# Mutational analysis of a minibinder against a transglycosylase SLT domain-containing protein

The target was the transglycosylase SLT domain-containing protein from *Pseudooceanicola pacificus*.

Target sequence: MWCLATGAALFLSACAAEKPEPEVTRMALFPGETPELRTLVNQYADLYEVPRTLVHRVIQRESDYRPGARNGPYYGLMQILPATARGMGFQGSPTDLLDAETNLKYAVKYLRGAWLLADDDEATAVGWYARGYYYEARDRCMLVETELLDREVRKGCS

Starting binder sequence: MPPPPYRDRKGGDITDEEFKAVIKELKKAIQRAIDDADDDDDAAVGIKFAFQYYAVTVEQYAKAT

Predicted structure:
């Protein structure tokens, strides 16, 4: 009861917010997931400040936790395009994106941009990740914030 | 821009039908980038992203032929 900070004779630390939300780390492993992969996924989700649930949801949709997945031009755990990964800083060959950690490093960064545009809605973020979000970011003056470009291009953004 | 299917692919190279669909979508994406732009810089960036989205599919098809 945080609102009861009145008149406490000793310490007011009892108003500390305690909202232990169960995170993905406490759930049973998803089909295809390993404990090692979960640790890695959660680390990159936290690194890029993307909800862990969102990153796992994308992985389930894209590869079912198979780092070696290939579908046409899409590579690996999060099925990223090599050109998209390069836009996020990737400098290797496309097949390097079949390594789980390499894929996460660039694909979760791209997912962060989708999340920023998603107005706190994970389903919306999944949609932006799948479709690409260049025009949404451009029109909201968020090309720099989403790291798609180092400048804005629409009039009125500067 | 609709993504190419990835989970439902049966494997194999990009088909002629998939290539034609990608070309149609690429043309539409380029036209949108031009029509929706404030100026040439805006158009050029939009065209760049259109190519990024579809170029790998075109390259894979060209290598298979």
């Amino acid at each position: 009861m945080w609102c009861l900070a009145t008149g406490a004779a000793l310490f007011l630390s009892a108003c500390a917010a305690e909202k232990p939300e169960p995170e993905v780390t406490r759930m049973a492993l998803f089909p295809g997931e390993t404990p090692e992969l979960r640790t890695l996924v959660n680390q990159y989700a936290d690194l890029y400040e993307v909800p862990r649930t969102l990153v796992h949801r994308v992985i389930q949709r894209e590869s079912d936790y198979r780092p070696g997945a290939r579908n046409g031009p899409y590579y690996g755990l999060m099925q990223i395009l090599p050109a998209t990964a390069r836009g996020m800083g990737f400098q290797g060959s496309p097949t390097d994106l079949l390594d789980a950690e390499t894929n996460l490093k660039y694909a979760v960064k791209y997912l962060r941009g989708a999340w920023l545009l998603a107005d706190d809605d994970e389903a919306t973020a999944v949609g932006w990740y799948a479709r690409g979000y260049y025009y949404e970011a451009r029109d909201r003056c968020m090309l720099v914030e989403t790291e798609l470009l180092d400048r804005e291009v629409r009039k009125g953004c500067s | 821009m609709p993504p190419p299917p990835y989970r439902d692919r049966k494997g194999g190279d990009i088909t002629d039908e998939e290539f034609k669909a990608v070309i149609k979508e690429l043309k539409k994406a380029i036209q949108r980038a031009i029509d929706d732009a404030d100026d040439d810089d805006d158009a050029a960036v939009g065209i760049k992203f259109a190519f990024q989205y579809y170029a790998v599919t075109v390259e894979q098809y060209a290598k298979a032929t």

All structures and binding effects described here were computed rather than measured.

## Y6F and F49L

The Y6F/F49L mutant was predicted to bind far worse than the starting design, which served as the initial reference. Binder loop residue Tyr6 had grazed target Asn71 and Tyr74, while Phe49 in helix 2 had rested against target Tyr134 and Leu148. The mutant could not be placed reliably, and the two effects could not be separated.

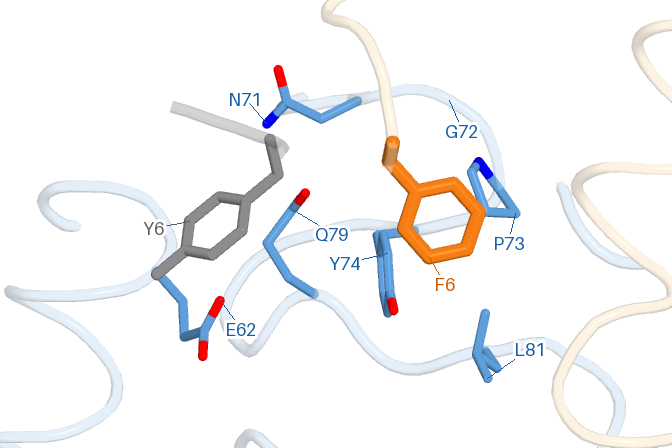
Y6F overlaid on the reference pose near target Asn71 and Tyr74, with the old side chain gray, the new one orange and target residues blue. Here and below, any dashes link polar atoms that lie close in one sampled model; the text goes by what most predictions agree on, which may be fewer bonds.

## R7H and D42A

Combining R7H with D42A was computed to be highly unfavorable, and left the binding mode uncertain. Binder loop residue Arg7 had only brushed target Glu62 and Asn71, whereas Asp42 in helix 2 had formed salt bridges with target Arg138 and Arg154. Loss of that carboxylate was a plausible cause, but was not isolated.

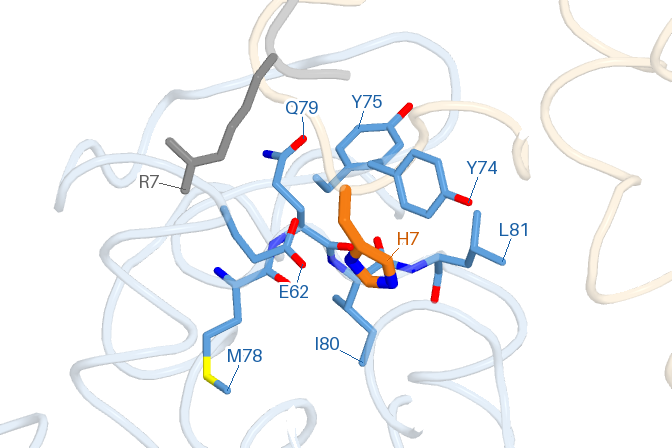
R7H overlaid on the reference pose near target Glu62, Tyr74 and Gln79.

## P3F and F49I

P3F with F49I was predicted to be strongly deleterious, and no dependable complex emerged. The mutations placed a bulky ring in the binder loop near target Tyr74 and Ala130, and removed the ring facing target Tyr134 and Leu148. Either could have disturbed the fit.

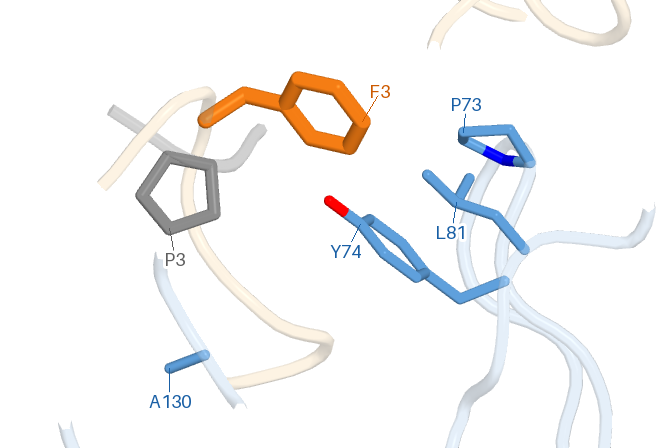
P3F with target Pro73, Tyr74, Leu81 and Ala130.

## Y6F and A33I

The Y6F/A33I mutant was expected to be a much weaker binder. Ala33 in binder helix 1 had lain at the edge of target Tyr135, where a branched isoleucine might have been too large. Without a reliable model, this could not be distinguished from loss of the binder's Tyr6 hydroxyl.

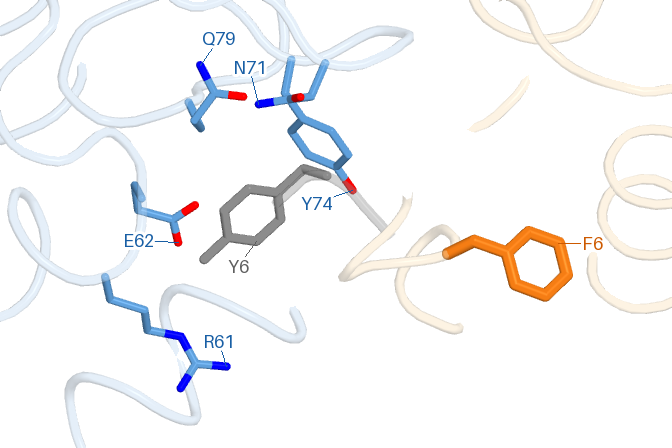
Y6F overlaid on the reference pose near target Arg61, Glu62, Asn71 and Tyr74.

## R7S

R7S was predicted to be neutral and was not retained. Serine kept the marginal contact with target Glu62 and Asn71, suggesting that arginine contributed little in this background. This pointed toward D42A in the earlier R7H/D42A mutant, although histidine need not behave like serine.

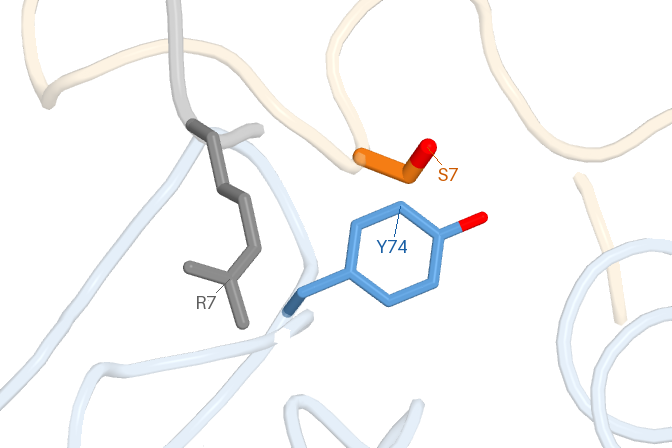
R7S beside target Tyr74, with the old binder superimposed on the new pose.

## Y6F

On its own, Y6F was predicted to bind about as well as the reference, which stayed unchanged. The faint contacts with target Asn71 and Tyr74 disappeared at no evident cost. The earlier losses with Y6F therefore probably involved F49L and A33I, each acting alone or together with it.

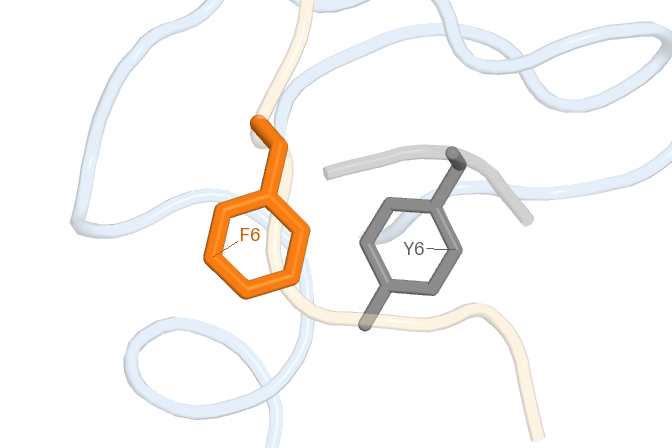
Y6F, with the old binder superimposed on the new pose and no target residue near enough to draw.

## V22A

V22A was computed to be favorable, and the mutant became the reference. Neither valine nor alanine at this helix 1 position made persistent contact with the target, but binder Tyr6 now settled against target Tyr74. The smaller side chain may have acted indirectly through the binder's fold.

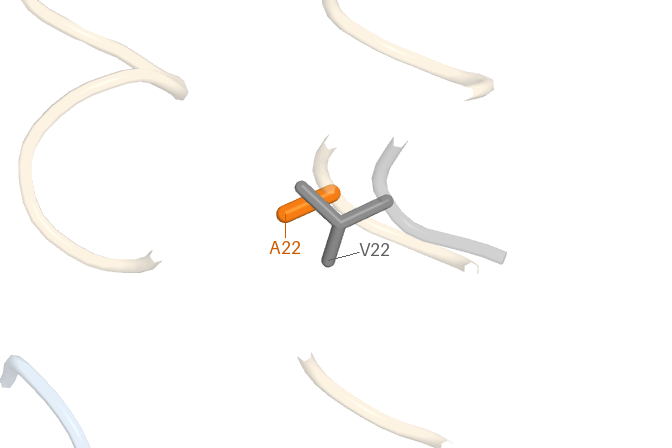
V22A, with no target residue close enough to show.

## R32M

The R32M mutant was predicted to bind worse than the new reference. Both arginine and methionine lay against target Tyr135 from binder helix 1, so the contacts did not explain the difference. One possibility was a cation–π attraction to the ring, which methionine cannot supply.

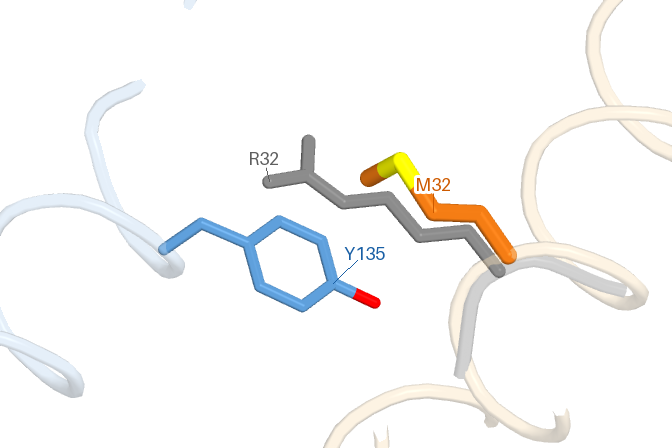
R32M beside target Tyr135.

## D42S and F49M

Together, D42S and F49M were predicted to be severely deleterious, with no well-defined placement on the target. Serine lacked the charge that had paired binder Asp42 with target Arg138 and Arg154, and methionine lacked the ring that had met target Tyr134 and Leu148. Their separate contributions remained unknown.

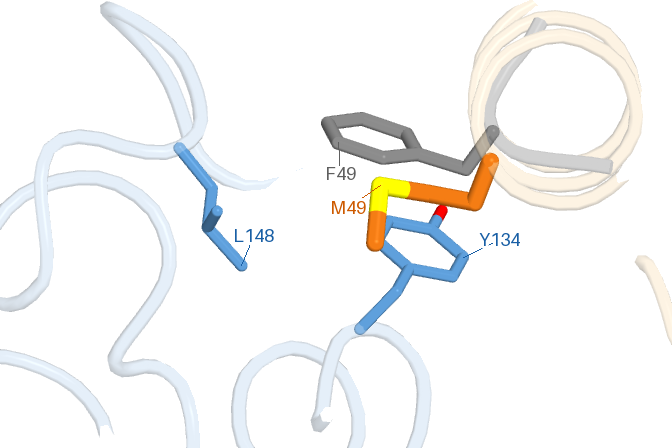
F49M overlaid on the reference pose with target Tyr134 and Leu148.

## F49L

F49L alone was expected to give a far weaker binder. Leucine still reached target Tyr134 but no longer Leu148. The binder shifted, separating its Val45 from target Val153 and its Gln60 from target Pro73. Hydrophobicity alone seemed insufficient here, perhaps because the longer, flat phenyl ring was needed to span the patch.

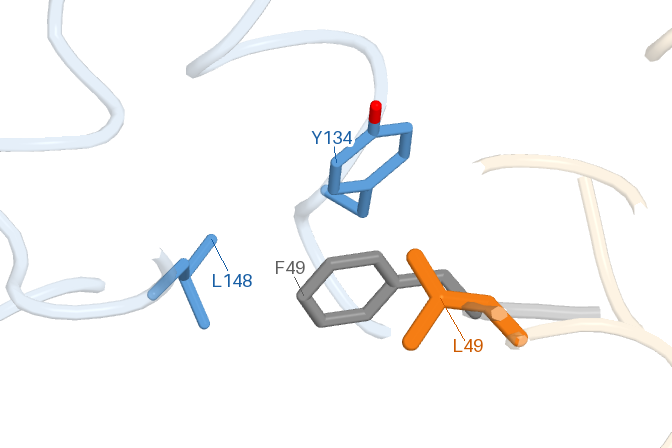
F49L with target Tyr134 and Leu148.

## P2A

P2A was computed to be neutral and was not carried forward. Near the binder's N terminus, proline had skimmed target Ala130 and Arg131, whereas alanine sat more firmly against Arg131. Binder Tyr6 meanwhile lost its contact with target Tyr74, possibly offsetting that gain.

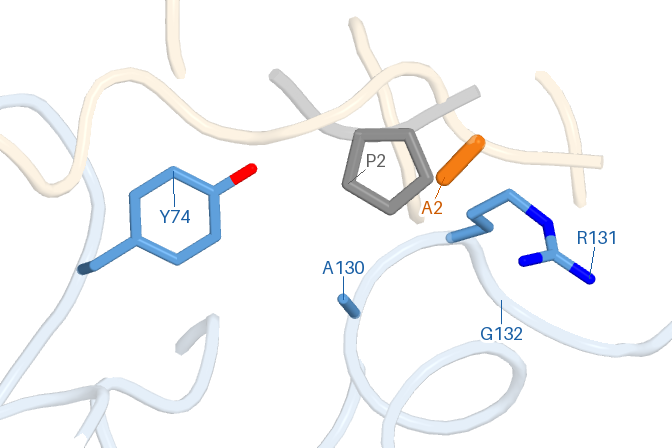
P2A with target Tyr74, Ala130, Arg131 and Gly132.

## F19H and Y53H

The F19H/Y53H mutant was predicted to bind far better, and both mutations joined V22A in the reference. Position 19 in binder helix 1 had no lasting target contact before or after. In helix 2, Tyr53 had lain against target Gly132 and Tyr134, hydrogen bonding to target Tyr110 and the backbone of Tyr133 and Tyr134. His53 only grazed target Leu81 and Arg131.

Elsewhere, binder Gln52 gained a hydrogen bond to target Thr84, and binder Ala55 took over from Gln60 against target Pro73. The smaller histidine may have let neighboring residues seat better, but neither mutation could be credited alone.

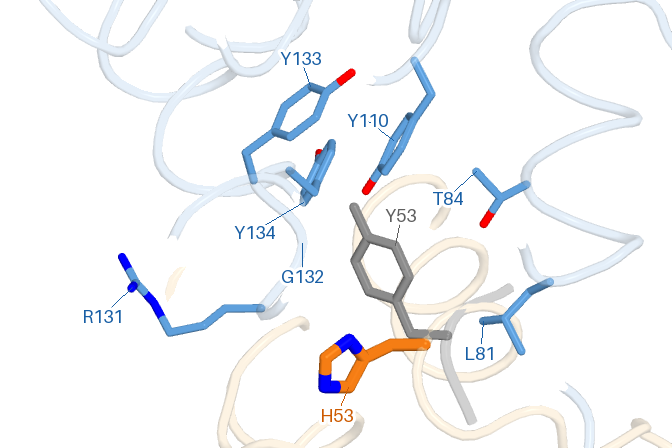
Y53H with target Leu81, Thr84, Tyr110 and Arg131 through Tyr134.

## M1D and D38A

M1D with D38A was computed to be very unfavorable, and the complex could not be modelled with confidence. Binder Met1 had rested on target Tyr135, a ring poorly suited to aspartate. Binder loop residue Asp38 had made a salt bridge to target Arg154 and a hydrogen bond to the backbone of target Lys155, both impossible for an alanine side chain. Either change could have mattered.

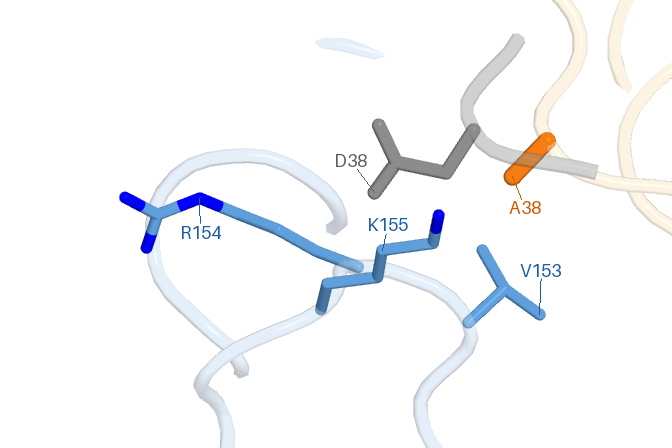
D38A with target Val153, Arg154 and Lys155.

## D13N

D13N was predicted to be neutral, so the reference kept Asp13. This binder loop residue had made only glancing contact with target Arg70, and asparagine made no consistent contact. The charge appeared dispensable.

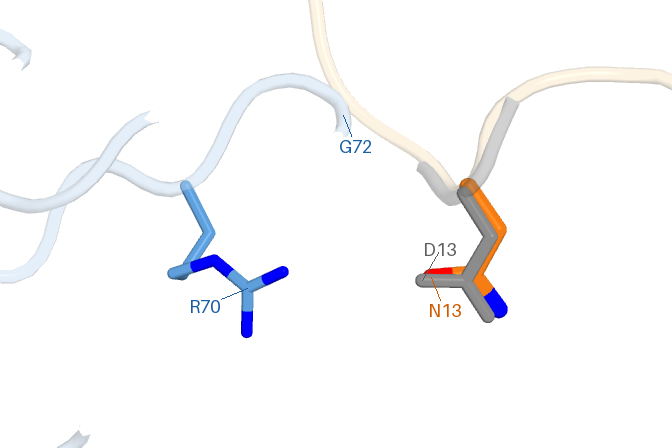
D13N with target Arg70 and Gly72.

## G12E and D13A

The G12E/D13A mutant was expected to be a much weaker binder, and its position on the target was unresolved. Binder Gly12 had shared a main-chain hydrogen bond with target Gly72, and glutamate may have disfavored the required loop shape. The neutrality of D13N fitted this reading without excluding an effect of D13A.

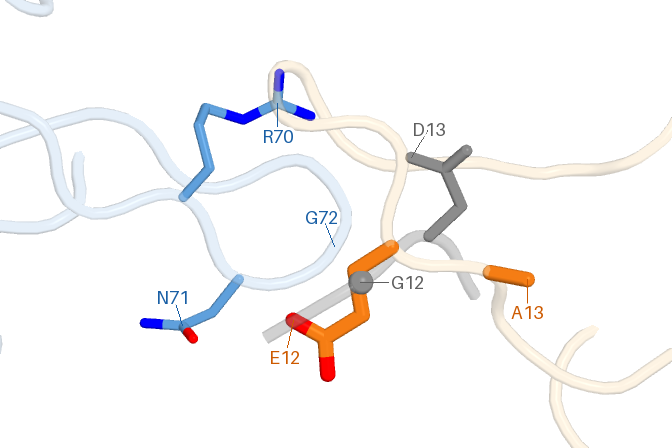
G12E and D13A overlaid on the reference pose with target Arg70, Asn71 and Gly72.

## D36T

D36T was predicted to be strongly deleterious. In binder helix 1, the salt bridge from Asp36 to target Arg138 gave way to a hydrogen bond, and binder Met1 lost contact with target Tyr135. New hydrogen bonds from the backbone of binder Thr36 and Ala33 to target Arg154 and Tyr135, respectively, did not compensate, suggesting that the charge pairing mattered.

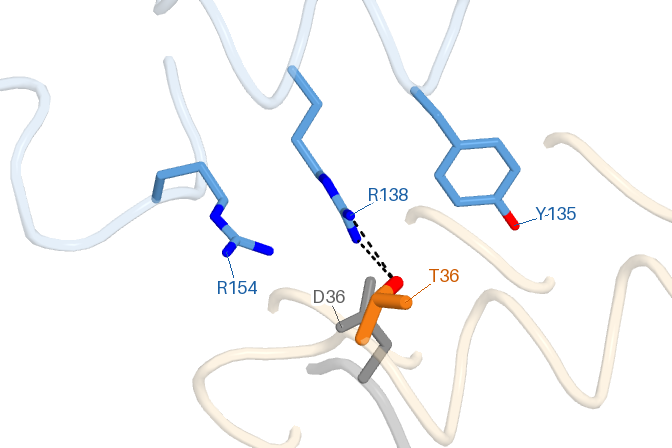
D36T with target Tyr135, Arg138 and Arg154.

## F49I

The F49I mutant was predicted to bind far worse. Like leucine, isoleucine kept target Tyr134 but lost Leu148, and the binder moved. New contacts formed, including a salt bridge from binder Asp39 to target Arg151, but binder Met1 left target Tyr135 and binder Tyr6 left target Pro73 and Tyr74. The phenyl ring again appeared to hold the binder in position.

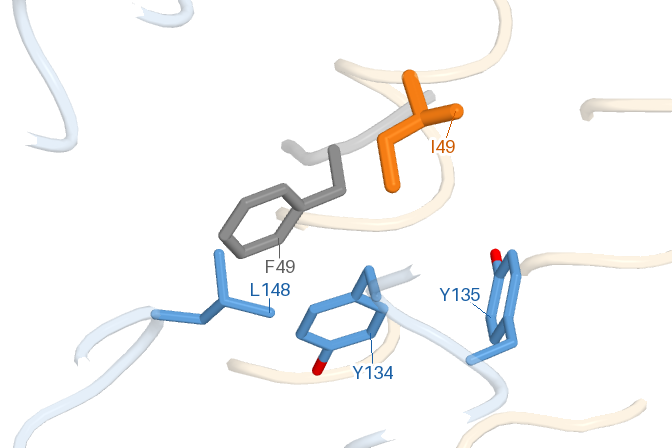
F49I with target Tyr134, Tyr135 and Leu148.

## D41E and A55G

The pair D41E and A55G was computed to be unfavorable and was not kept. Glu41 in binder helix 2 preserved the salt bridge to target Arg151 and also reached target Val153. In the binder loop, Gly55 gave up alanine's contact with target Pro73 and merely brushed target Leu81. Added contacts from binder Gln52 and His53 to target Thr84 and Arg131, respectively, were not enough to compensate. The missing methyl group or a looser loop could have been responsible, as could the longer acid.

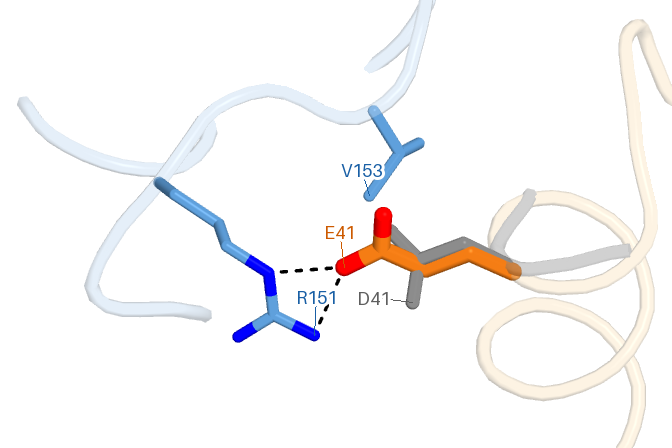
D41E with target Arg151 and Val153.

## Final design: V22A, F19H and Y53H

The best design carried V22A, F19H and Y53H. It was predicted to bind far better than the starting design, with a confidently modelled interface.

Final binder sequence: MPPPPYRDRKGGDITDEEHKAAIKELKKAIQRAIDDADDDDDAAVGIKFAFQHYAVTVEQYAKAT

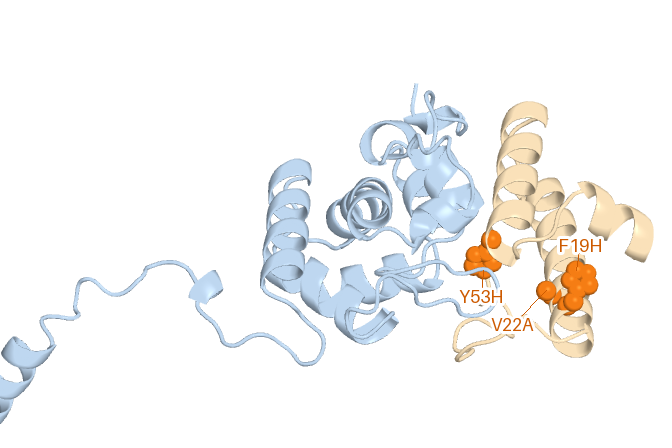
The final complex, with the target pale blue, the binder pale orange and side chains that differ from the start as orange spheres.

## What the predictions favored

The predictions favored phenylalanine at binder position 49, spanning target Tyr134 and Leu148, beside the hydrophobic contacts of binder Val45. They also favored acidic side chains facing the target's basic patch: binder Asp36, Asp38, Asp41 and Asp42 against target Arg138, Arg151 and Arg154. Of these acids, only Asp36 was mutated alone. Arginine was preferred to methionine at binder position 32, next to target Tyr135.

Along the target loop from Asn71 to Tyr74, double mutants tentatively supported keeping binder Gly12 and Ala55. Improvements came with alanine at binder position 22 and histidines jointly at 19 and 53, all of which ended with little or no direct target contact.

The clearest changes to avoid were an aliphatic replacement for binder Phe49 and removal of the charge at Asp36. Mutants that neutralized binder Asp38 or Asp42, or enlarged Gly12 or Ala33, were also predicted to bind far worse, although each carried a second mutation.